Interviewer: The target is the ATP-dependent Clp protease ATP-binding subunit ClpC1 from Micrococcaceae, possibly a single domain of it: MFERFASDTRRIVGYAMDEARDSGDRRLGTEHLLLGALHEPTATGVLGVTLQQAHAAAACLDAAALQAVGLSVAGFEPTSKPAPGRKPPFSSGAKAVMATMVHRATRQHAKEITTADLLLSLLEREEQDPVTALLAAMNVDRDAVRQRLAAPL

The starting design is a helical minibinder of 82 residues: MSKEEYKKYLIKQMVRLLARLFNQGEDGKEKGKEIKKQVKKNIEELRKEAKNPKLSPPFRLKAKIEADLLSDFVKELKEYLK

Where do they meet?

Designer: The binder's first helix lies across the target's acidic Asp25, Glu31 and Asp62 and a nonpolar patch including Ala65, Leu66, Val69 and Phe76. Its second helix runs beside the target's Leu71 and Gly75. All structures and effects here are a model's predictions, plausible but unverified by measurement.

Interviewer: What does p.Arg20Glu do?

Designer: It underperforms badly in silico. The binder's Arg20 forms salt bridges with the target's Asp25 and Asp62 and a hydrogen bond to the backbone of Ser23. Glutamate brings negative charge to those aspartates, and repulsion may be why no reliable complex emerges.

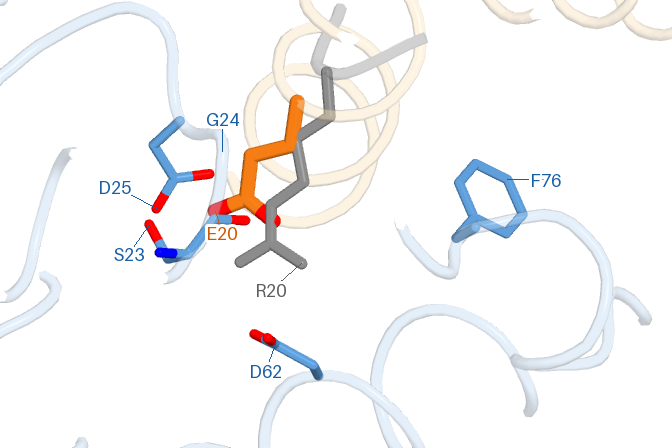
The p.Arg20Glu mutant is overlaid on the earlier pose near target Ser23, Asp25 and Asp62, with the old side chain gray, the new one orange and target residues blue. These views use one predicted model apiece and draw its polar contacts as dashes; a bond that most other predictions lack is treated as absent in the text.

Interviewer: And p.Met14Val, also in the first helix?

Designer: The predicted effect is neutral. Methionine touches the target's Val69, and valine adds Ala65 and Leu66. Either nonpolar side chain seems acceptable here, and the starting design remains the incumbent.

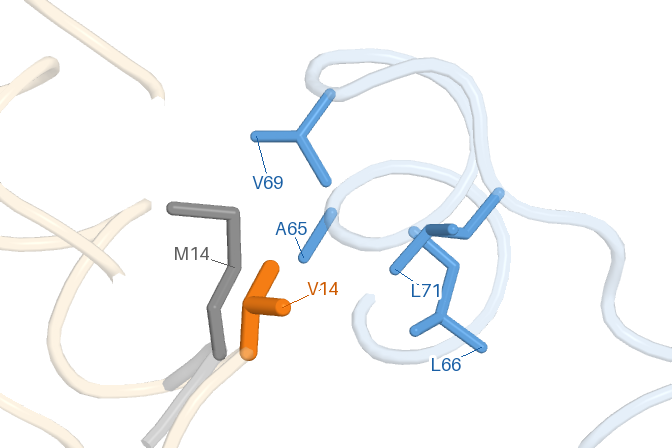
The p.Met14Val mutation is shown with target Ala65, Leu66, Val69 and Leu71.

Interviewer: How about p.Ile35Gln, in the second helix?

Designer: It comes out ahead in the prediction and becomes the incumbent. Isoleucine rests against the target's Leu71 and Phe76, whereas glutamine lies against Gly75 and Phe76. The binder's Lys31 also gains a hydrogen bond to the backbone of target Glu77. A flexible polar side chain may suit this edge of the patch.

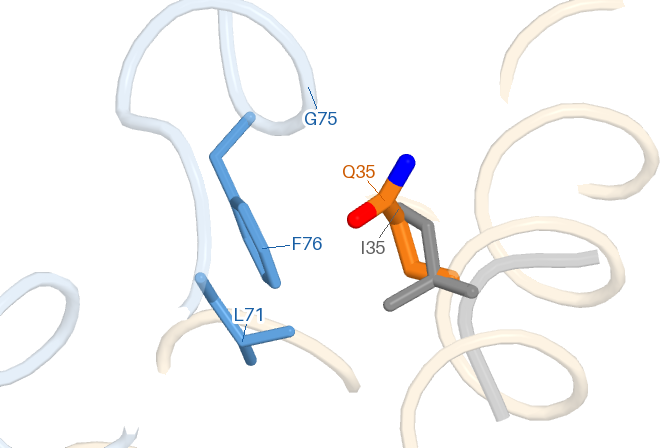
The p.Ile35Gln mutation is shown with target Leu71, Gly75 and Phe76.

Interviewer: What about p.Arg20Glu/p.Asp27Thr?

Designer: The predicted effect is strongly negative, with no dependable placement of the binder. Its Asp27 only grazes the target's Thr79, while Arg20 holds salt bridges to Asp25 and Asp62. The charge reversal was damaging alone, and threonine offers no rescue.

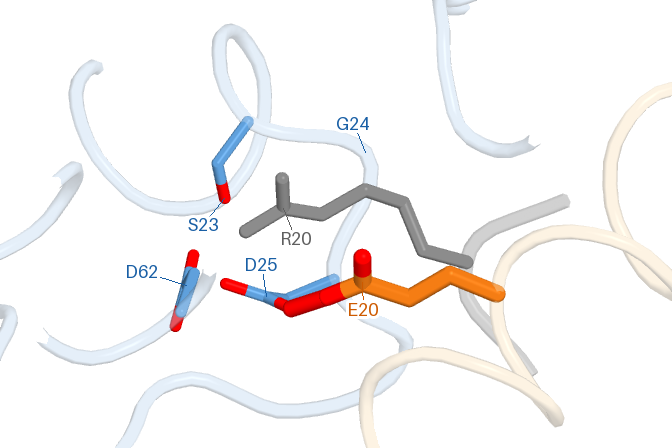
The p.Arg20Glu mutation is shown with target Ser23, Gly24, Asp25 and Asp62.

Interviewer: How does p.Lys31His fare?

Designer: It underperforms in silico. The binder's lysine lies along the target's Gly75 and Thr79 and hydrogen-bonds to the Glu77 backbone. Histidine bonds to the Gly75 backbone instead, perhaps lacking the reach to go further. The binder's Leu17 also loses touch with target Phe76.

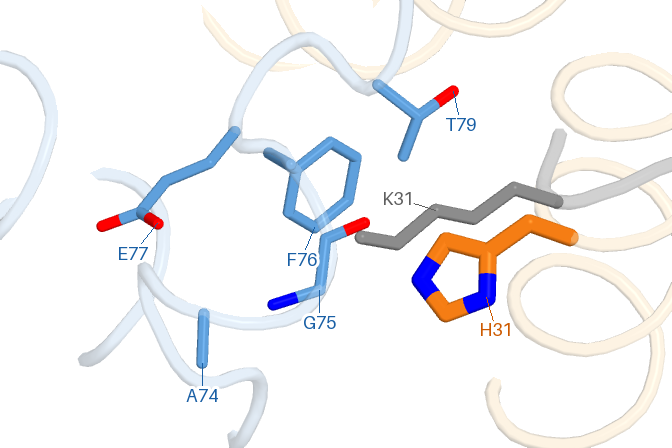
The p.Lys31His mutation is shown with target Gly75, Glu77 and Thr79.

Interviewer: Back in the first helix, what of p.Arg16Tyr?

Designer: That mutant comes out far behind in the prediction. The binder's Arg16 pairs with the target's Asp25, Glu31 and Asp62. An uncharged ring cannot form those salt bridges, which probably explains why the model finds no convincing arrangement.

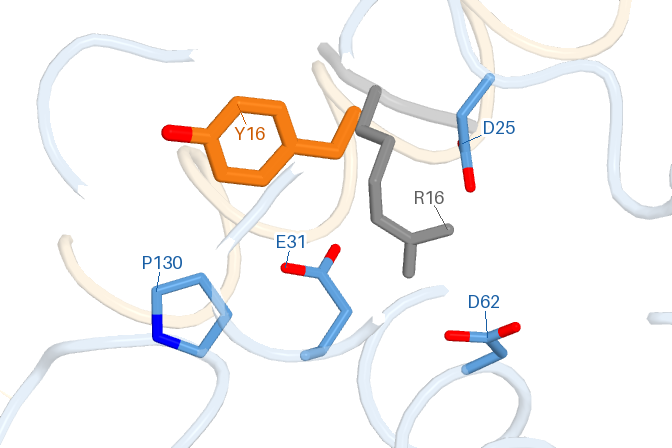
The p.Arg16Tyr mutation is shown with target Asp25, Glu31 and Asp62.

Interviewer: And p.Arg16Lys/p.Gln24Glu?

Designer: It underperforms by a wide margin in silico, leaving the binder's position uncertain. Lysine keeps the charge facing the target's acids but lacks arginine's broad hydrogen-bonding group. The binder's loop residue Gln24 bonds to the backbone of target Thr79, and glutamate's side chain cannot donate a hydrogen bond. Either mutation could be responsible.

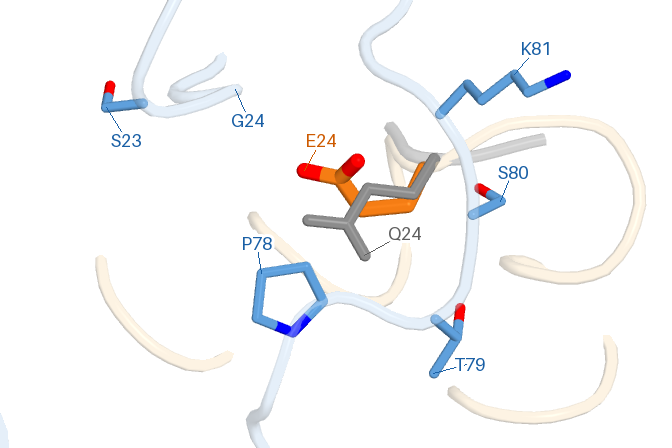
The p.Gln24Glu mutation is overlaid on the earlier pose near target Pro78, Thr79 and Ser80.

Interviewer: What happens with p.Glu5Tyr?

Designer: It comes out level in the prediction, so the incumbent stays. The binder's glutamate touches the target's Gln128, and tyrosine touches Glu127 as well. Extra contact with this polar loop seems to count for little.

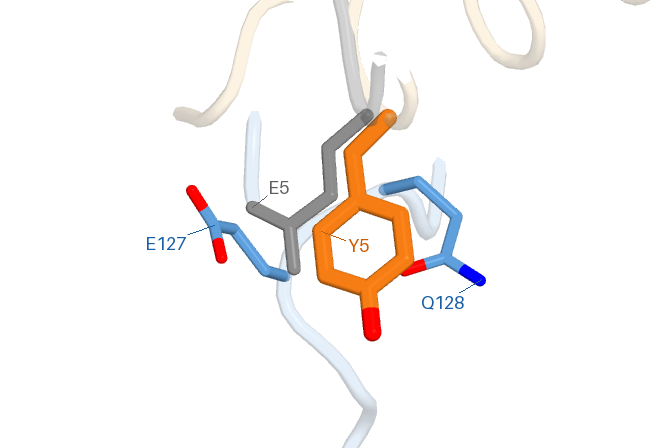
The p.Glu5Tyr mutation is shown with target Glu127 and Gln128.

Interviewer: And p.Gln13Arg?

Designer: The predicted effect is positive, and this is the new incumbent. The binder's glutamine rests on the target's Pro130. Arginine instead forms salt bridges with Glu31 and Asp62 and lies against Leu61 and Ala65. Its long stem and charged tip seem well matched to a spot where nonpolar and acidic surfaces meet, even though the binder's Arg16 gives up its bridge to target Asp25.

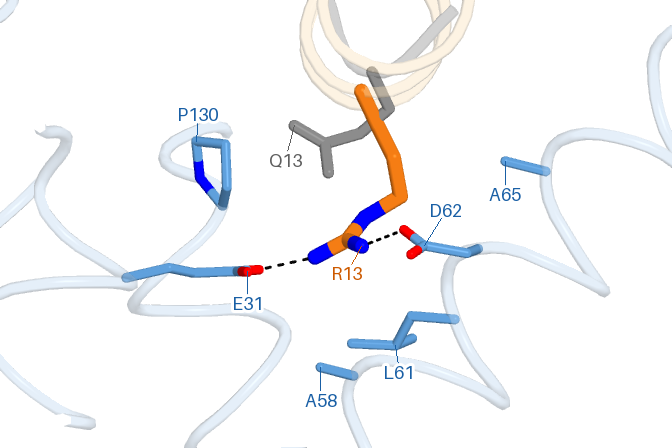
The p.Gln13Arg mutation is shown with target Glu31, Leu61, Asp62, Ala65 and Pro130.

Interviewer: In the third helix, what does p.Leu70Ile do?

Designer: This mutant comes out behind in the prediction. Both side chains touch the target's Val69, so that contact doesn't explain it. Elsewhere the binder's Lys12 and Tyr80 lose touch with target Pro130 and Arg27, respectively, while its Met1 gains target Glu127, hinting at a small shift in seating.

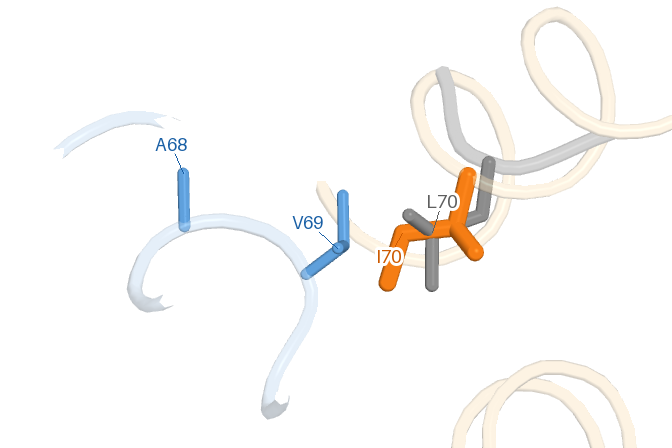
The p.Leu70Ile mutation is shown with target Ala68 and Val69.

Interviewer: What about p.Leu10Glu/p.Lys31Arg?

Designer: The predicted effect is heavily negative, and no trustworthy complex forms. The binder's Leu10 covers the target's Ala65 and Ala68, where a charge would probably be costly to bury. Arginine at binder position 31 might also disturb the hydrogen bond to target Glu77. The two effects cannot be separated.

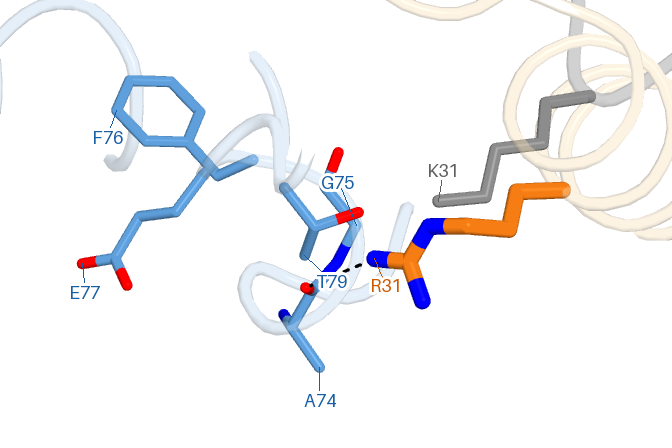
The p.Lys31Arg mutation is shown with target Gly75, Glu77 and Thr79.

Interviewer: And p.Met14Phe/p.Leu70Ile?

Designer: The pair outperforms the incumbent in silico, and both mutations are carried forward. In the incumbent, the binder's Met14 touches the target's Ala65, Leu66 and Val69. Phenylalanine keeps these and extends to Leu71 and Phe76, while binder Ile70 stays on target Val69. Since p.Leu70Ile alone was unfavorable, the gain probably comes from the ring filling out the nonpolar patch.

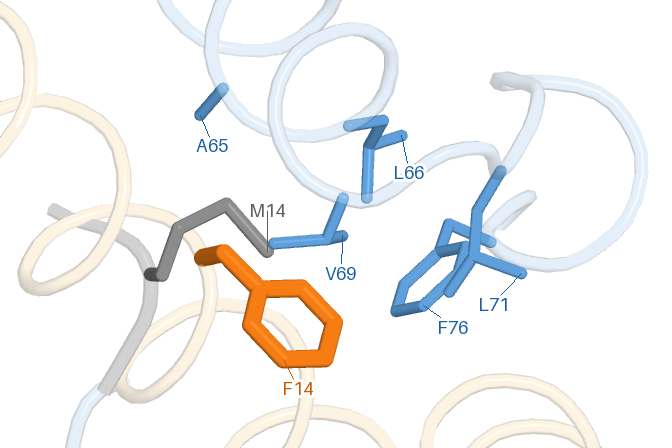
The p.Met14Phe mutation is shown with target Ala65, Leu66, Val69, Leu71 and Phe76.

Interviewer: How does p.Arg20Tyr do?

Designer: It falls far behind in the prediction, without a credible docked structure. Tyrosine cannot reproduce arginine's salt bridges to the target's Asp25 and Asp62. It adds no negative charge, so repulsion is apparently not the only way to upset this position.

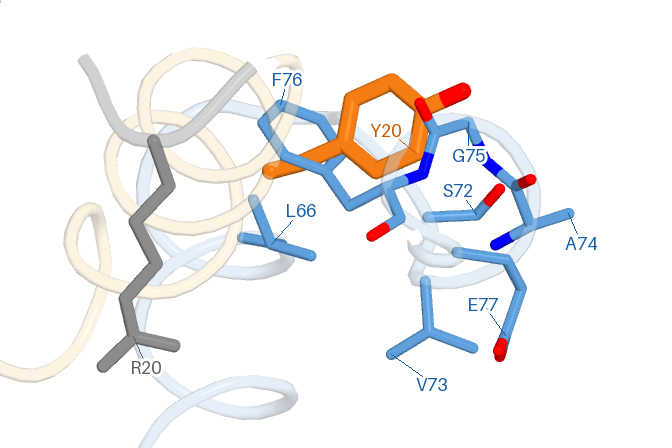
The p.Arg20Tyr mutant is overlaid on the earlier pose, with target Leu66, Gly75 and Phe76.

Interviewer: And p.Met1Val/p.Arg20Tyr?

Designer: In silico, it underperforms severely. The binder's Met1 touches the target's Glu127 and Gln128, but the placement is too uncertain to say what valine does there. Losing the binder's Arg20 and its salt bridges is probably enough to account for the result.

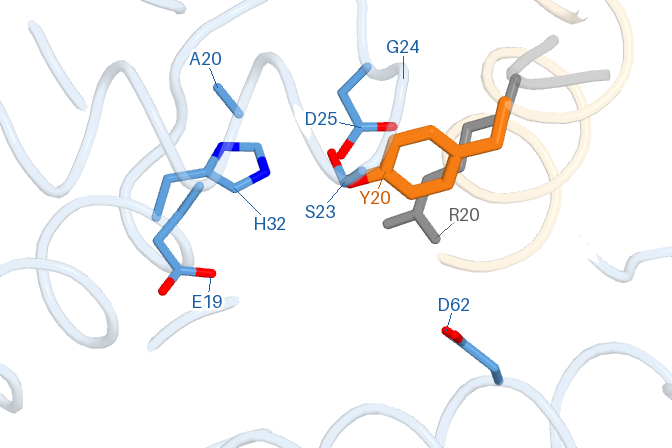
The p.Arg20Tyr mutation is overlaid on the earlier pose near target Ser23, Asp25 and Asp62.

Interviewer: What does p.Phe14Tyr do?

Designer: Its predicted effect is negative. Tyrosine still meets the target's Ala65, Leu66, Val69 and Leu71 but loses Phe76. The binder's Gln24 and Lys31 also lose their hydrogen bonds to the backbone of target Thr79 and Glu77. The added hydroxyl may fit poorly in these nonpolar surroundings and nudge the neighboring loop away.

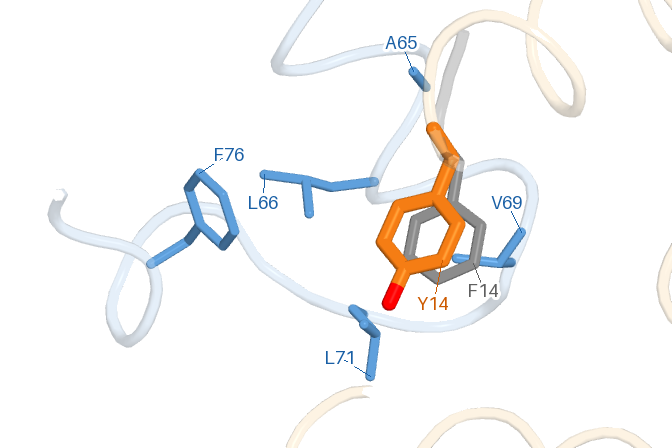
The p.Phe14Tyr mutation is shown with target Leu66, Val69, Leu71 and Phe76.

Interviewer: What about p.Arg13Lys/p.Gln35Glu?

Designer: That mutant comes out a long way behind in the prediction, with no well-defined complex. The binder's Arg13 bridges the target's Glu31 and Asp62 and bonds to the Ala58 backbone, a network lysine may struggle to span. Replacing the binder's Gln35 with glutamate puts a charge beside target Gly75 and Phe76. Neither can be singled out.

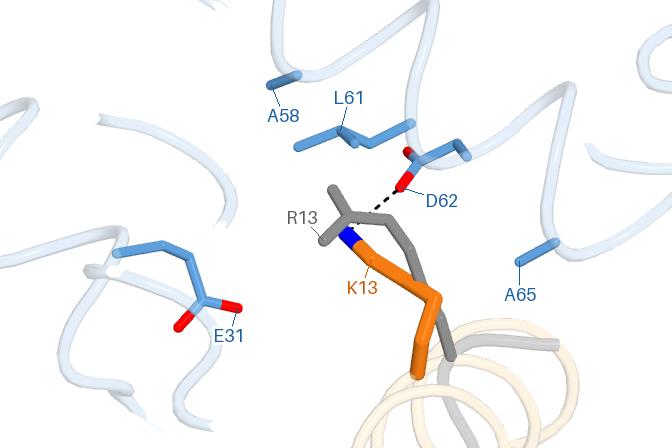
The p.Arg13Lys mutation is shown with target Glu31, Ala58 and Asp62.

Interviewer: And p.Gly28Ser, in the second helix?

Designer: The predicted effect is sharply negative, and the model cannot place the binder reliably. Its Gly28 merely brushes the target's Thr79, so the contacts don't explain this. There may be no room for a side chain, or the fold may need glycine's flexibility.

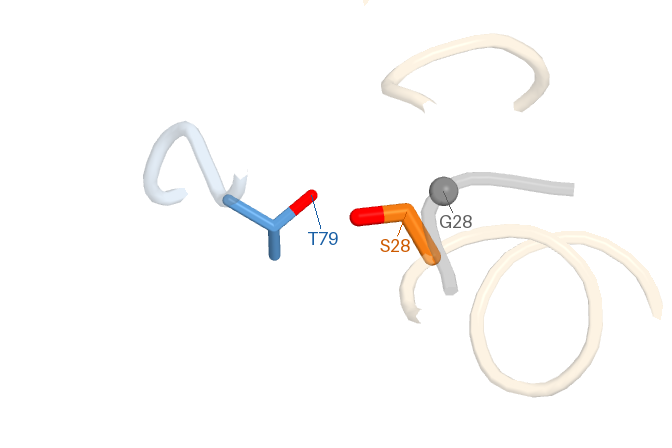
The p.Gly28Ser mutant is overlaid on the earlier pose near target Thr79.

Interviewer: How does p.Arg20Ser fare?

Designer: It greatly underperforms in silico, again without a reliable complex. Serine is uncharged and too short to replace arginine's links to the target's Ser23, Asp25 and Asp62. Acidic, aromatic and small polar replacements all fare alike, suggesting that the position needs a long, positive side chain.

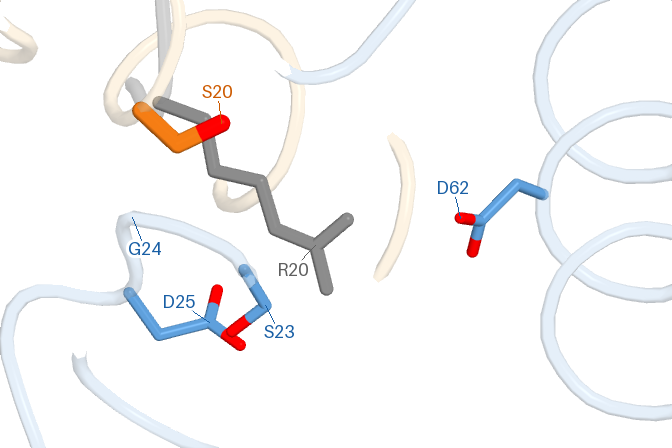
The p.Arg20Ser mutation is shown with target Ser23, Gly24, Asp25 and Asp62.

Interviewer: Which design comes out best overall?

Designer: The one carrying p.Gln13Arg/p.Met14Phe/p.Ile35Gln/p.Leu70Ile. It comes out far ahead of the starting design in the prediction, with a confidently modelled interface. Its sequence is: MSKEEYKKYLIKRFVRLLARLFNQGEDGKEKGKEQKKQVKKNIEELRKEAKNPKLSPPFRLKAKIEADLISDFVKELKEYLK

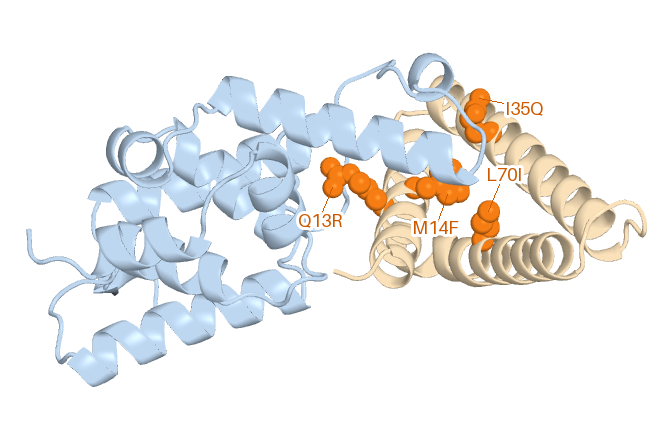
The final complex is shown with the target pale blue, the binder pale orange and the side chains that differ from the start as orange spheres.

Interviewer: So what does this target want from a binder?

Designer: The predictions favor arginines at binder positions 13, 16 and 20, facing the target's Asp25, Glu31 and Asp62. Lysine at 13 or 16 appears only alongside other mutations, so its suitability is unresolved.

Next to those charges, they favor nonpolar cover for the target's patch from Ala65 to Phe76. Phenylalanine at binder position 14 does best, flanked by the original Leu10 and Leu17. Along the target's Gly75 to Thr79, they favor the binder's Gln35 and Lys31, with glycine kept at 28. Binder position 5 looks tolerant, and Ile70 shows no benefit of its own.

They argue against histidine at binder position 31, a hydroxyl on the ring at 14 and, above all, removing the positive charge at 16 or 20.